The target was a GIY-YIG domain-containing protein.

Target sequence: MKEKQNVTYILQCSDGTLYTGWTNNLEKRLERHNAGQGAKYTRGRGPVKLMYMEEHETRQEAMQREAWIKKLTRKEKEALIHGQASVIK

Starting nanobody, numbered sequentially along the chain: QVQLQESGGGLVQPGGSLRLSCAASGRTSDIFSVSWFRQAPGKEREFVAVANLLGGGTFYADSVQGRFTVSRDDAKNTVYLQMNSLKPEDTAVYYCAIRLRRRGPYEPDYWGQGTQVTVSS

The two are predicted to dock like this:
Amino acid sequence: MKEKQNVTYILQCSDGTLYTGWTNNLEKRLERHNAGQGAKYTRGRGPVKLMYMEEHETRQEAMQREAWIKKLTRKEKEALIHGQASVIK
Amino acid sequence: QVQLQESGGGLVQPGGSLRLSCAASGRTSDIFSVSWFRQAPGKEREFVAVANLLGGGTFYADSVQGRFTVSRDDAKNTVYLQMNSLKPEDTAVYYCAIRLRRRGPYEPDYWGQGTQVTVSS
């Protein structure tokens, strides 16, 4: 995929915890997380698995969505992952 | 458009196993994930499992964790749900559903017609 991306995502870390981020290149971002070169939180908690993604037209939309998802509870993030986003408040 | 066809349902005794299939056809290149849901009579449709086709993530409802496993055959655009140690409480119509890579919050974009699973002695 060579198209410009603006992606908000949720990862599951090796300890079972969830991490939310955004990126302009999802494949490279996943590689960096799994190489221990991702976010501070995910270092030492690899390997990570992609659980959820949303594509957006702009960086601003992806970042806004990331901020919103970071405020969700664990159960609400699970609802996004399950495809049950309509149950979130 | 994407078309989904479930198969593999049937009648099985408690403790038995079934393997459900969800075959996708049409414009499948944008599929992000395949999920399984189930709906028992008189109940709301509930989440069972999801397989993420990018990055390999899987997730299971607590009620099926350790008993059900999702797997996939990318060449056939098919996802499987292996159901072991089945209980009467697993009786339901099972649906596969897909989410496409798209903007905004993801609800399933397409649903299959469902396959009946009945666990009864």

All structures and binding outcomes described here were predicted by computation rather than measured.

The first candidate carried Asn52Thr in the binder's CDR2, where asparagine hydrogen-bonded to the backbone of target Leu50. Introducing it gave tighter predicted binding, and it became the working design. Threonine kept the hydrogen bond and also packed against target Met51, probably because its small, branched side chain offers both a hydroxyl and a methyl group.

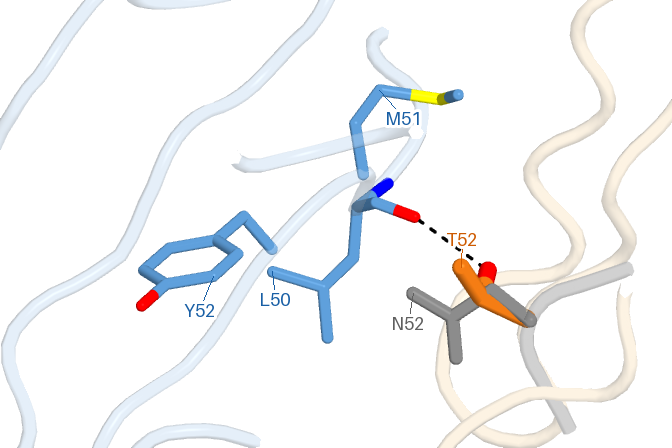
Asn52Thr near target Leu50, Met51 and Tyr52, with the old side chain in gray, the new one in orange and target residues in blue. These views use one predicted model apiece and draw its polar contacts as dashes; the text goes by what most predictions agree on, which may be fewer bonds.

Leu54Phe altered a CDR2 residue that lay against target Leu26 and Leu50. Its predicted effect on binding was neutral, and it was not retained. Phenylalanine kept these contacts and reached target Glu27, suggesting that the hydrophobic patch accepted a larger side chain without rewarding it.

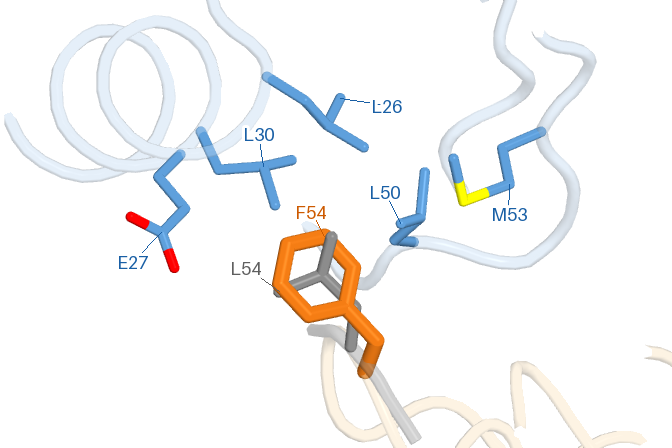
Leu54Phe near target Leu26, Glu27 and Leu50.

Glu107Asp shortened a CDR3 residue that touched and hydrogen-bonded to target Ser86. With this mutation, computed binding came out about equal to that of the working design, which was left unchanged. Aspartate still bonded to Ser86 and added hydrogen bonds to the target backbone at Ala85 and Ser86, but these brought no evident advantage.

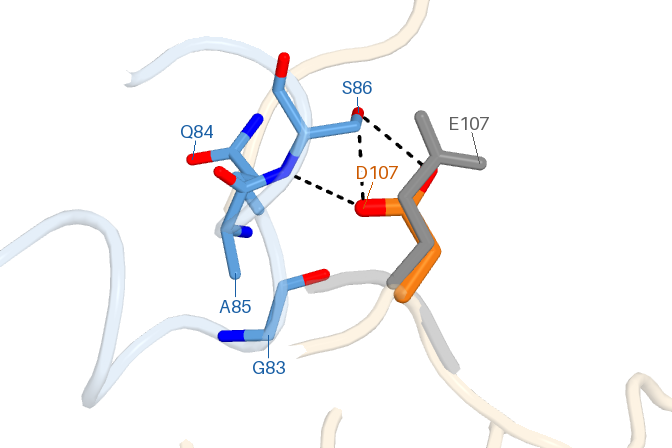
Glu107Asp near target Ala85 and Ser86.

Phe32Asp replaced a CDR1 ring that covered target Leu50, Met51, Tyr52 and Met53. Predicted binding suffered, and the mutation was dropped. Aspartate reached only Met53. A short, charged side chain was probably a poor partner for this largely nonpolar strand.

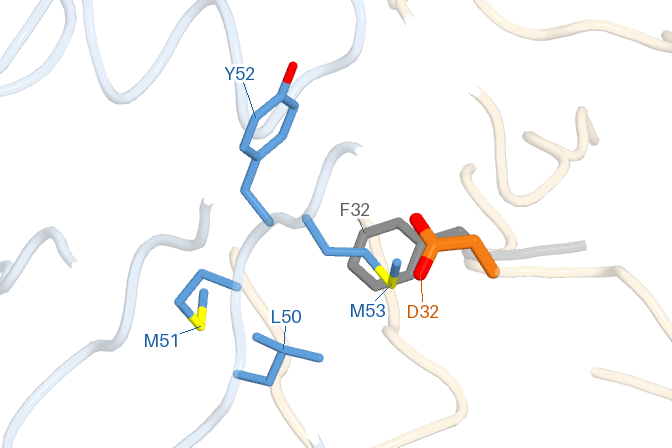
Phe32Asp beside target Leu50, Met51, Tyr52 and Met53.

Phe32Tyr added a hydroxyl to the same ring over target Leu50 to Met53. It was predicted to favor complex formation and entered the working design. Tyrosine packed only on target Tyr52 and Met53, while binder Leu54 gained target Glu27 and Leu30 and binder Phe59 gained target Ile81. The aspartate variant had shown the same neighboring gains, so the contacts did not explain the improvement.

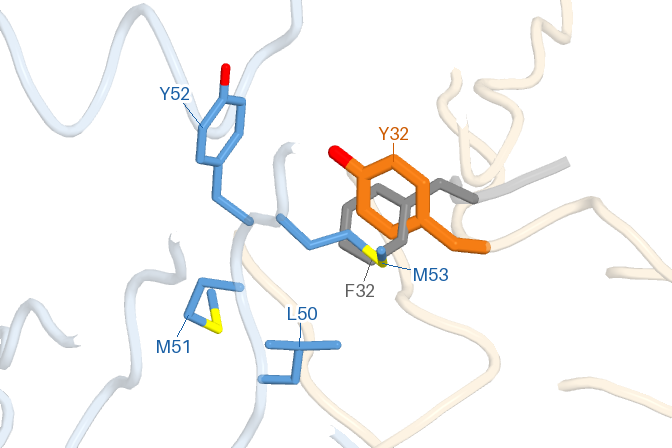
Phe32Tyr beside target Leu50, Met51, Tyr52 and Met53.

The next candidate combined Leu54Phe/Leu100Arg/Glu107Ser. Leu54 had contacted target Leu26, Glu27, Leu30 and Leu50. In CDR3, Leu100 had no persistent contact, and Glu107 by then only grazed target Gly83 and Ala85. Predicted affinity increased, and all three mutations were carried forward.

Phe54 packed on target Leu26, Leu50 and Met53, whereas neither Arg100 nor Ser107 engaged the target consistently. Binder Gly55 and Gly57 formed backbone-to-backbone hydrogen bonds with target Leu50, although binder Arg103 lost its salt bridge to target Glu57. Closer seating of CDR2 may have helped, but no single mutation could be credited, and Leu54Phe alone had earlier been neutral.

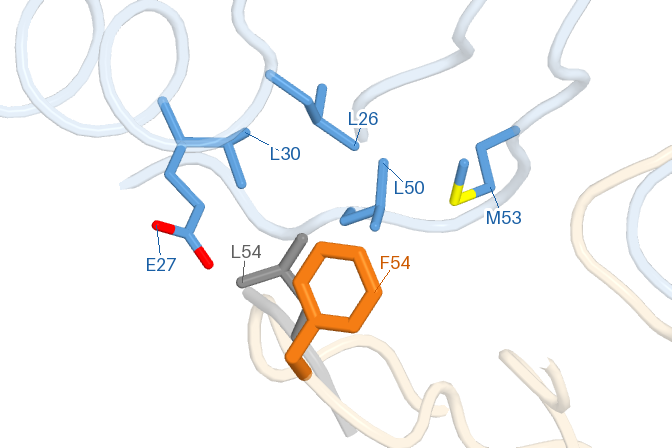
Leu54Phe near target Leu26, Leu50 and Met53.

Arg99Asn changed a CDR3 residue that hydrogen-bonded to the backbone of target Leu80 and Ile81 and rested against Gly83. Introducing it gave much looser predicted binding, and it was set aside. No reliable bound arrangement emerged. In this loop context, asparagine may have been too short to reach the end of the target helix as arginine had.

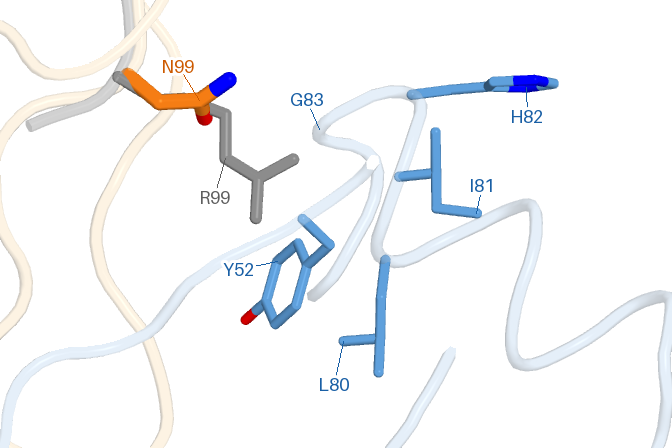
Arg99Asn near target Leu80, Ile81 and Gly83.

Ser33Ala/Ile98Pro/Arg99Asn paired the same replacement of Arg99, the partner of target Leu80, Ile81 and Gly83, with mutations at CDR1 and CDR3 positions that lacked stable contacts. The computed effect on binding was an improvement, and this became the working design.

Asn99 hydrogen-bonded to the backbone of target Ile81. Ala33 stayed clear of the target and Pro98 only brushed target Gln84, but binder Ala97 now packed on Gln84 and binder Arg102 formed a salt bridge with target Glu55. Proline restricts backbone geometry and may have positioned CDR3 to suit the shorter residue, although its role could not be separated from that of Ala33.

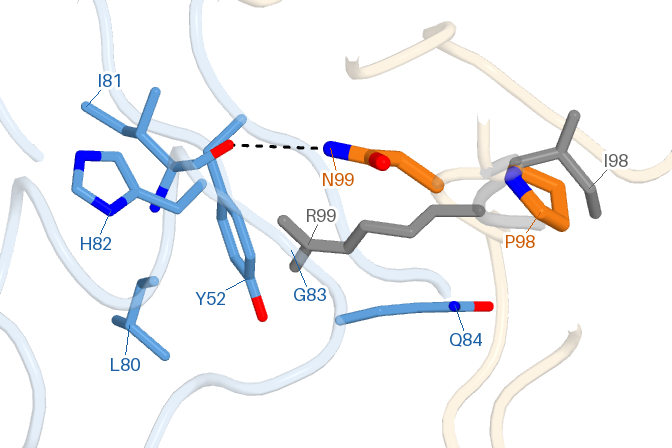
Ile98Pro and Arg99Asn near target Ile81, Gly83 and Gln84.

Tyr32Met exchanged the ring lying on target Tyr52 and Met53 for a flexible chain. Modelled binding came out weaker than for the working design, so tyrosine stayed. Methionine touched the same residues, while binder Asp109 lost a hydrogen bond to the backbone of target Ala85. Together with the aspartate result, this suggested that a flat, rigid ring fitted the site better than nonaromatic side chains.

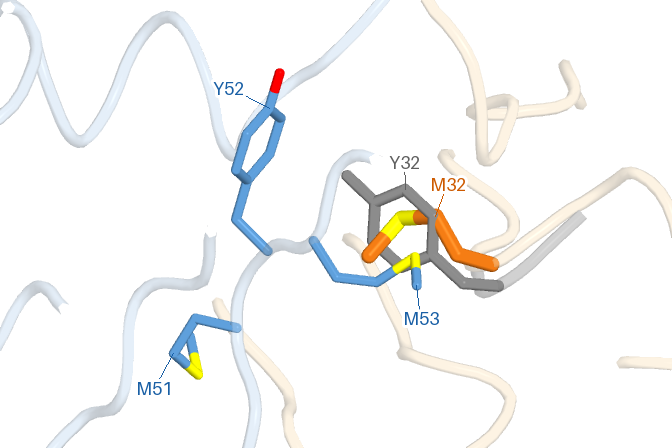
Tyr32Met beside target Tyr52 and Met53.

Tyr32Leu/Phe54Trp/Ala97Thr altered the binder's contacts with target Tyr52 and Met53, Leu26 and Leu50, and Gln84, respectively. Predicted binding suffered severely, and none was kept. The complex could not be modelled with confidence. Loss of the ring at position 32 or added bulk at 54 or 97 could each have contributed.

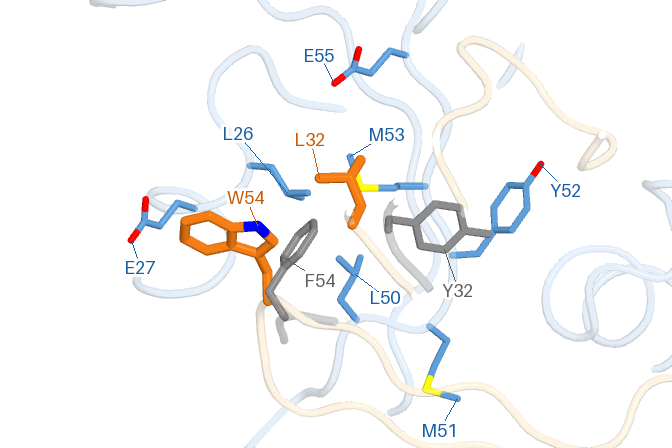
Tyr32Leu and Phe54Trp near target Leu26, Leu50, Tyr52 and Met53.

In Gly56Tyr/Pro98Asp/Arg101Leu, the original glycine and proline only skimmed target Lys49 and Gln84, respectively. Arg101, in CDR3, packed on target Met53 and Glu55 and held Glu55 through a salt bridge and a backbone hydrogen bond. The combination was predicted to strongly disfavor complex formation and was rejected. It yielded no dependable pose. Leucine could not supply the salt bridge, and replacing glycine and proline may have reshaped both loops, but these effects were not separated.

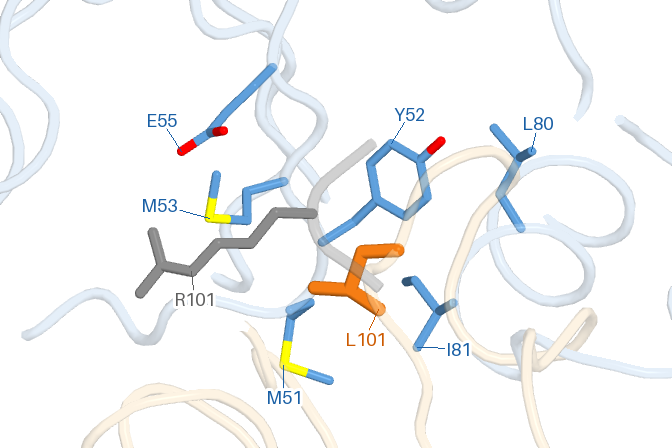
Arg101Leu near target Met53 and Glu55, with the variant laid onto the earlier design's pose.

Asn99Arg/Arg102Ser/Arg103Ile lay entirely in CDR3. Asn99 had bonded to the backbone of target Ile81, and Arg102 had formed salt bridges with target Glu55 and Glu57. Arg103 had paired with target Glu54 while sitting close to the like-charged target Arg65. Computed affinity decreased sharply, and the working design stood.

The binder shifted on the target. Arg99 kept the Ile81 bond, Ser102 made a backbone hydrogen bond with Glu55, and Ile103 packed on target Glu55 and His56. Losing charge pairing with the glutamates was a plausible cause, although arginine at 99 might also have fitted poorly beside binder Pro98.

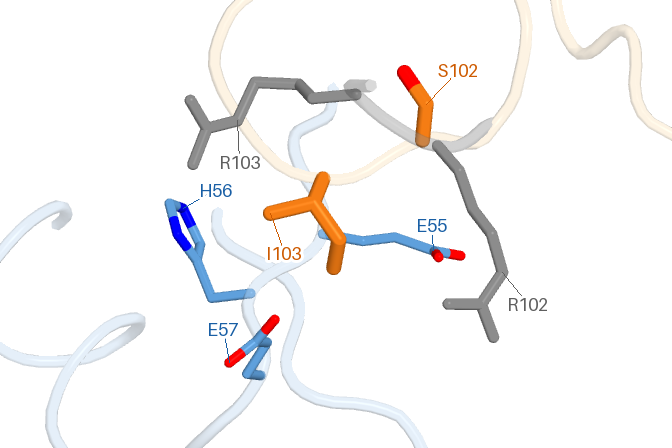
Arg102Ser and Arg103Ile near target Glu55, His56 and Glu57, with the old binder laid onto the new pose.

Gly57Asp/Arg101Asn/Arg103His replaced the CDR2 glycine bonded to the backbone of target Leu50 and the arginines paired with target Glu55 and Glu54. Introducing these mutations gave far looser predicted binding, and they were discarded. No credible complex was obtained. The candidate both reduced the positive charge facing the acidic strand and added a side chain at a close backbone contact, and either could have been responsible.

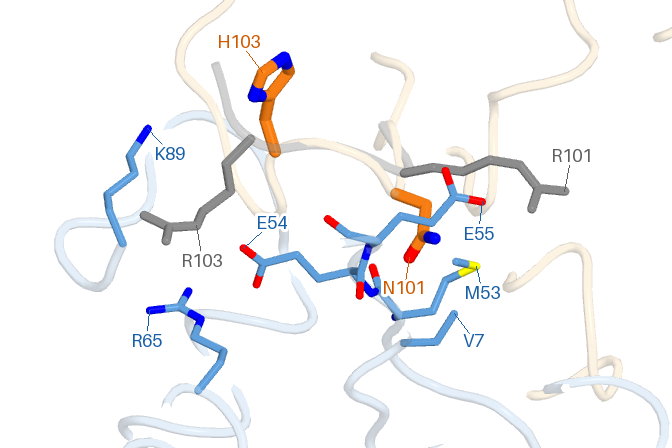
Arg101Asn and Arg103His near target Glu54, Glu55 and Arg65, with the variant laid onto the earlier design's pose.

Arg100Lys changed a CDR3 residue in only marginal contact with target Met53 and Gln84. The predicted effect on binding was neutral, and arginine was kept. Lysine just grazed Met53, consistent with a peripheral position where either basic side chain would serve.

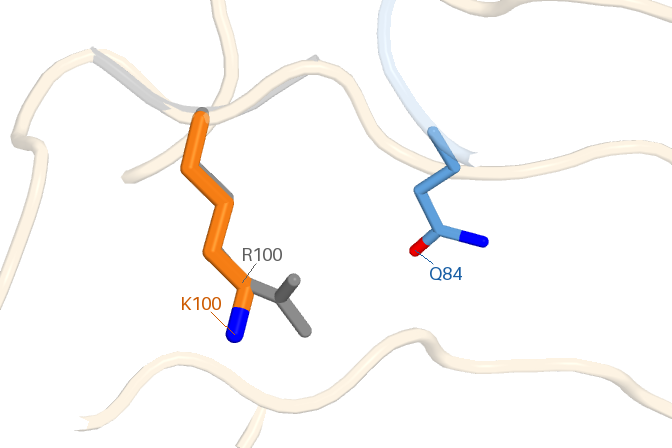
Arg100Lys near target Gln84.

Gly57Tyr placed a large ring where the binder's backbone hydrogen-bonded to that of target Leu50. With it, computed binding came out much weaker than for the working design, and it was not adopted. Tyrosine packed on target Gln12 and Met51, but the backbone bond disappeared and the binder moved. Binder Phe59 lost Met51, and binder Ala97 and Asp109 no longer packed on target Gln84. The ring apparently could not fit without displacing the binder.

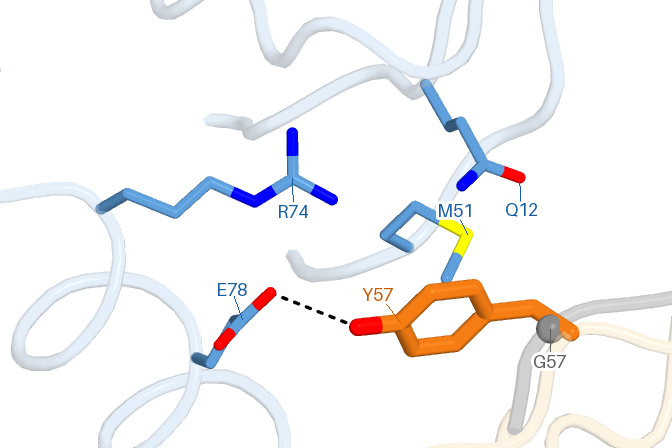
Gly57Tyr near target Gln12 and Met51, with the old binder laid onto the new pose.

Phe59Ile/Arg101Asp/Asp109Thr spanned CDR2 and CDR3. Phe59 had packed on target Met51, Glu78 and His82, and Arg101 had engaged target Met53 and Glu55. Asp109 had touched target Gln84, bonded to the backbone of Ala85 and formed a salt bridge with Lys89. Predicted binding suffered greatly, and the set was dropped. The binder's placement was uncertain. Aspartate at 101 would be expected to repel Glu55, but the loss of the ring and of the charge facing Lys89 may have mattered as much.

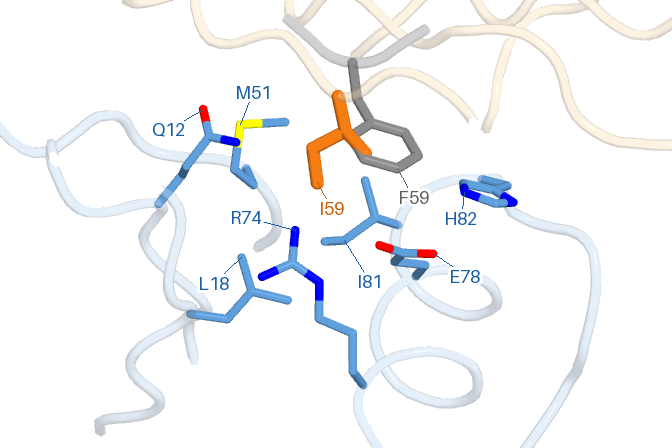
Phe59Ile near target Met51, Glu78 and His82.

Thr52Leu removed the hydroxyl from the CDR2 residue that bonded to the backbone of target Leu50 and touched Met51. It was predicted to strongly disfavor complex formation, so threonine remained. Leucine packed on Leu50 and Met51 without the hydrogen bond, and the binder's CDR3 lost contacts with target Gln84 and Ala85. Since both asparagine and threonine had made that bond, the site appeared to need a compact polar side chain.

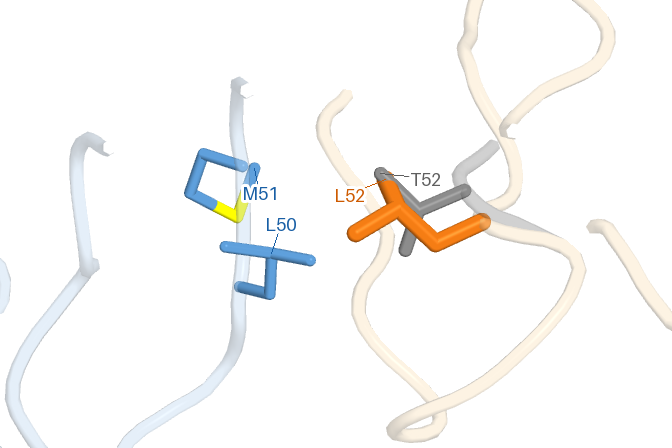
Thr52Leu beside target Leu50 and Met51.

Gly57Ala added only a methyl group to the glycine paired with the backbone of target Leu50. As a result, predicted affinity decreased, and glycine was retained. Alanine touched target Lys49, but the hydrogen bonds from binder positions 52, 55 and 57 to Leu50 were all lost. The penalty was smaller than with tyrosine, yet it suggested that even a minimal side chain disturbed the shape or close approach of the loop.

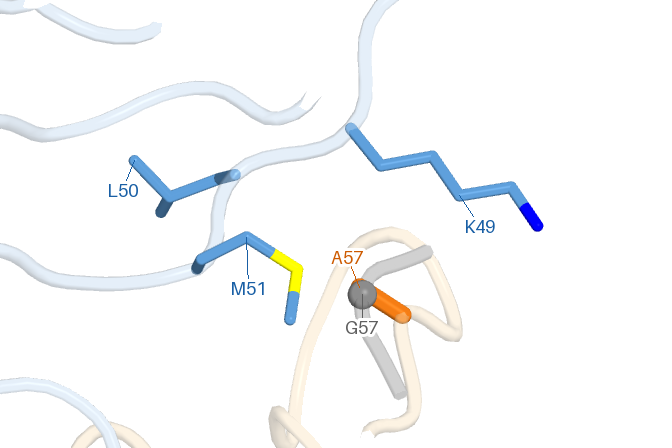
Gly57Ala near target Lys49 and Leu50.

The best design overall carried Phe32Tyr/Ser33Ala/Asn52Thr/Leu54Phe/Ile98Pro/Arg99Asn/Leu100Arg/Glu107Ser. It was predicted to bind far better than the starting nanobody, and its interface was modelled with confidence.

Final sequence: QVQLQESGGGLVQPGGSLRLSCAASGRTSDIYAVSWFRQAPGKEREFVAVATLFGGGTFYADSVQGRFTVSRDDAKNTVYLQMNSLKPEDTAVYYCAPNRRRRGPYSPDYWGQGTQVTVSS

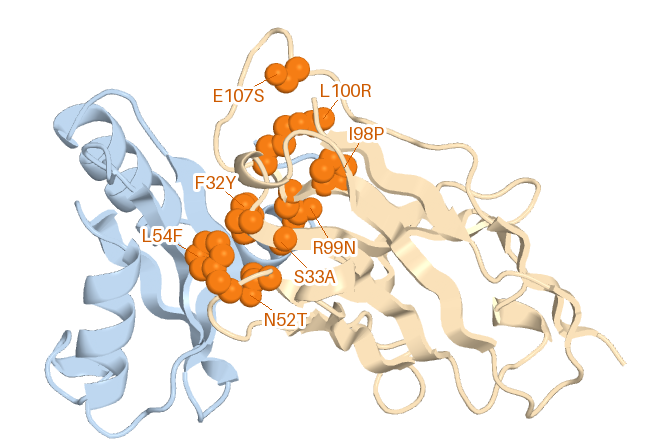
The final complex, with the target in pale blue, the binder in pale orange and side chains that differ from the start as orange spheres.

Taken together, the predictions favored a binder that followed the target strand from Leu50 to Glu55 and matched its changing chemistry. At the nonpolar end, they favored threonine at binder position 52 and glycine at 57, which together with Gly55 hydrogen-bonded to the backbone of target Leu50. An aromatic residue at 32, preferably tyrosine, covered target Tyr52 and Met53. Leucine or phenylalanine at 54 suited target Leu26 and Leu50, and binder Phe59 bridged target Met51 and the helix bearing Glu78 and His82.

At the acidic end, the favored design placed Arg101, Arg102 and Arg103 against target Glu54, Glu55 and Glu57, although these arginines were only ever mutated in combinations. Binder Asn99 held the backbone of target Ile81 but was favored only alongside Ala33 and Pro98. The target segment from His82 to Lys89 was met by binder Ala97, Asp109 and Tyr110 and by framework Phe37, Phe47 and Trp111. Binder positions 100 and 107 tolerated conservative mutations.

The predictions argued against a side chain at binder position 57, a larger nonpolar residue at 52, a nonaromatic residue at 32 and, less directly, loss of positive charge from 101 to 103. New side-chain packing did not compensate when hydrogen bonding to the backbone of target Leu50 was disrupted.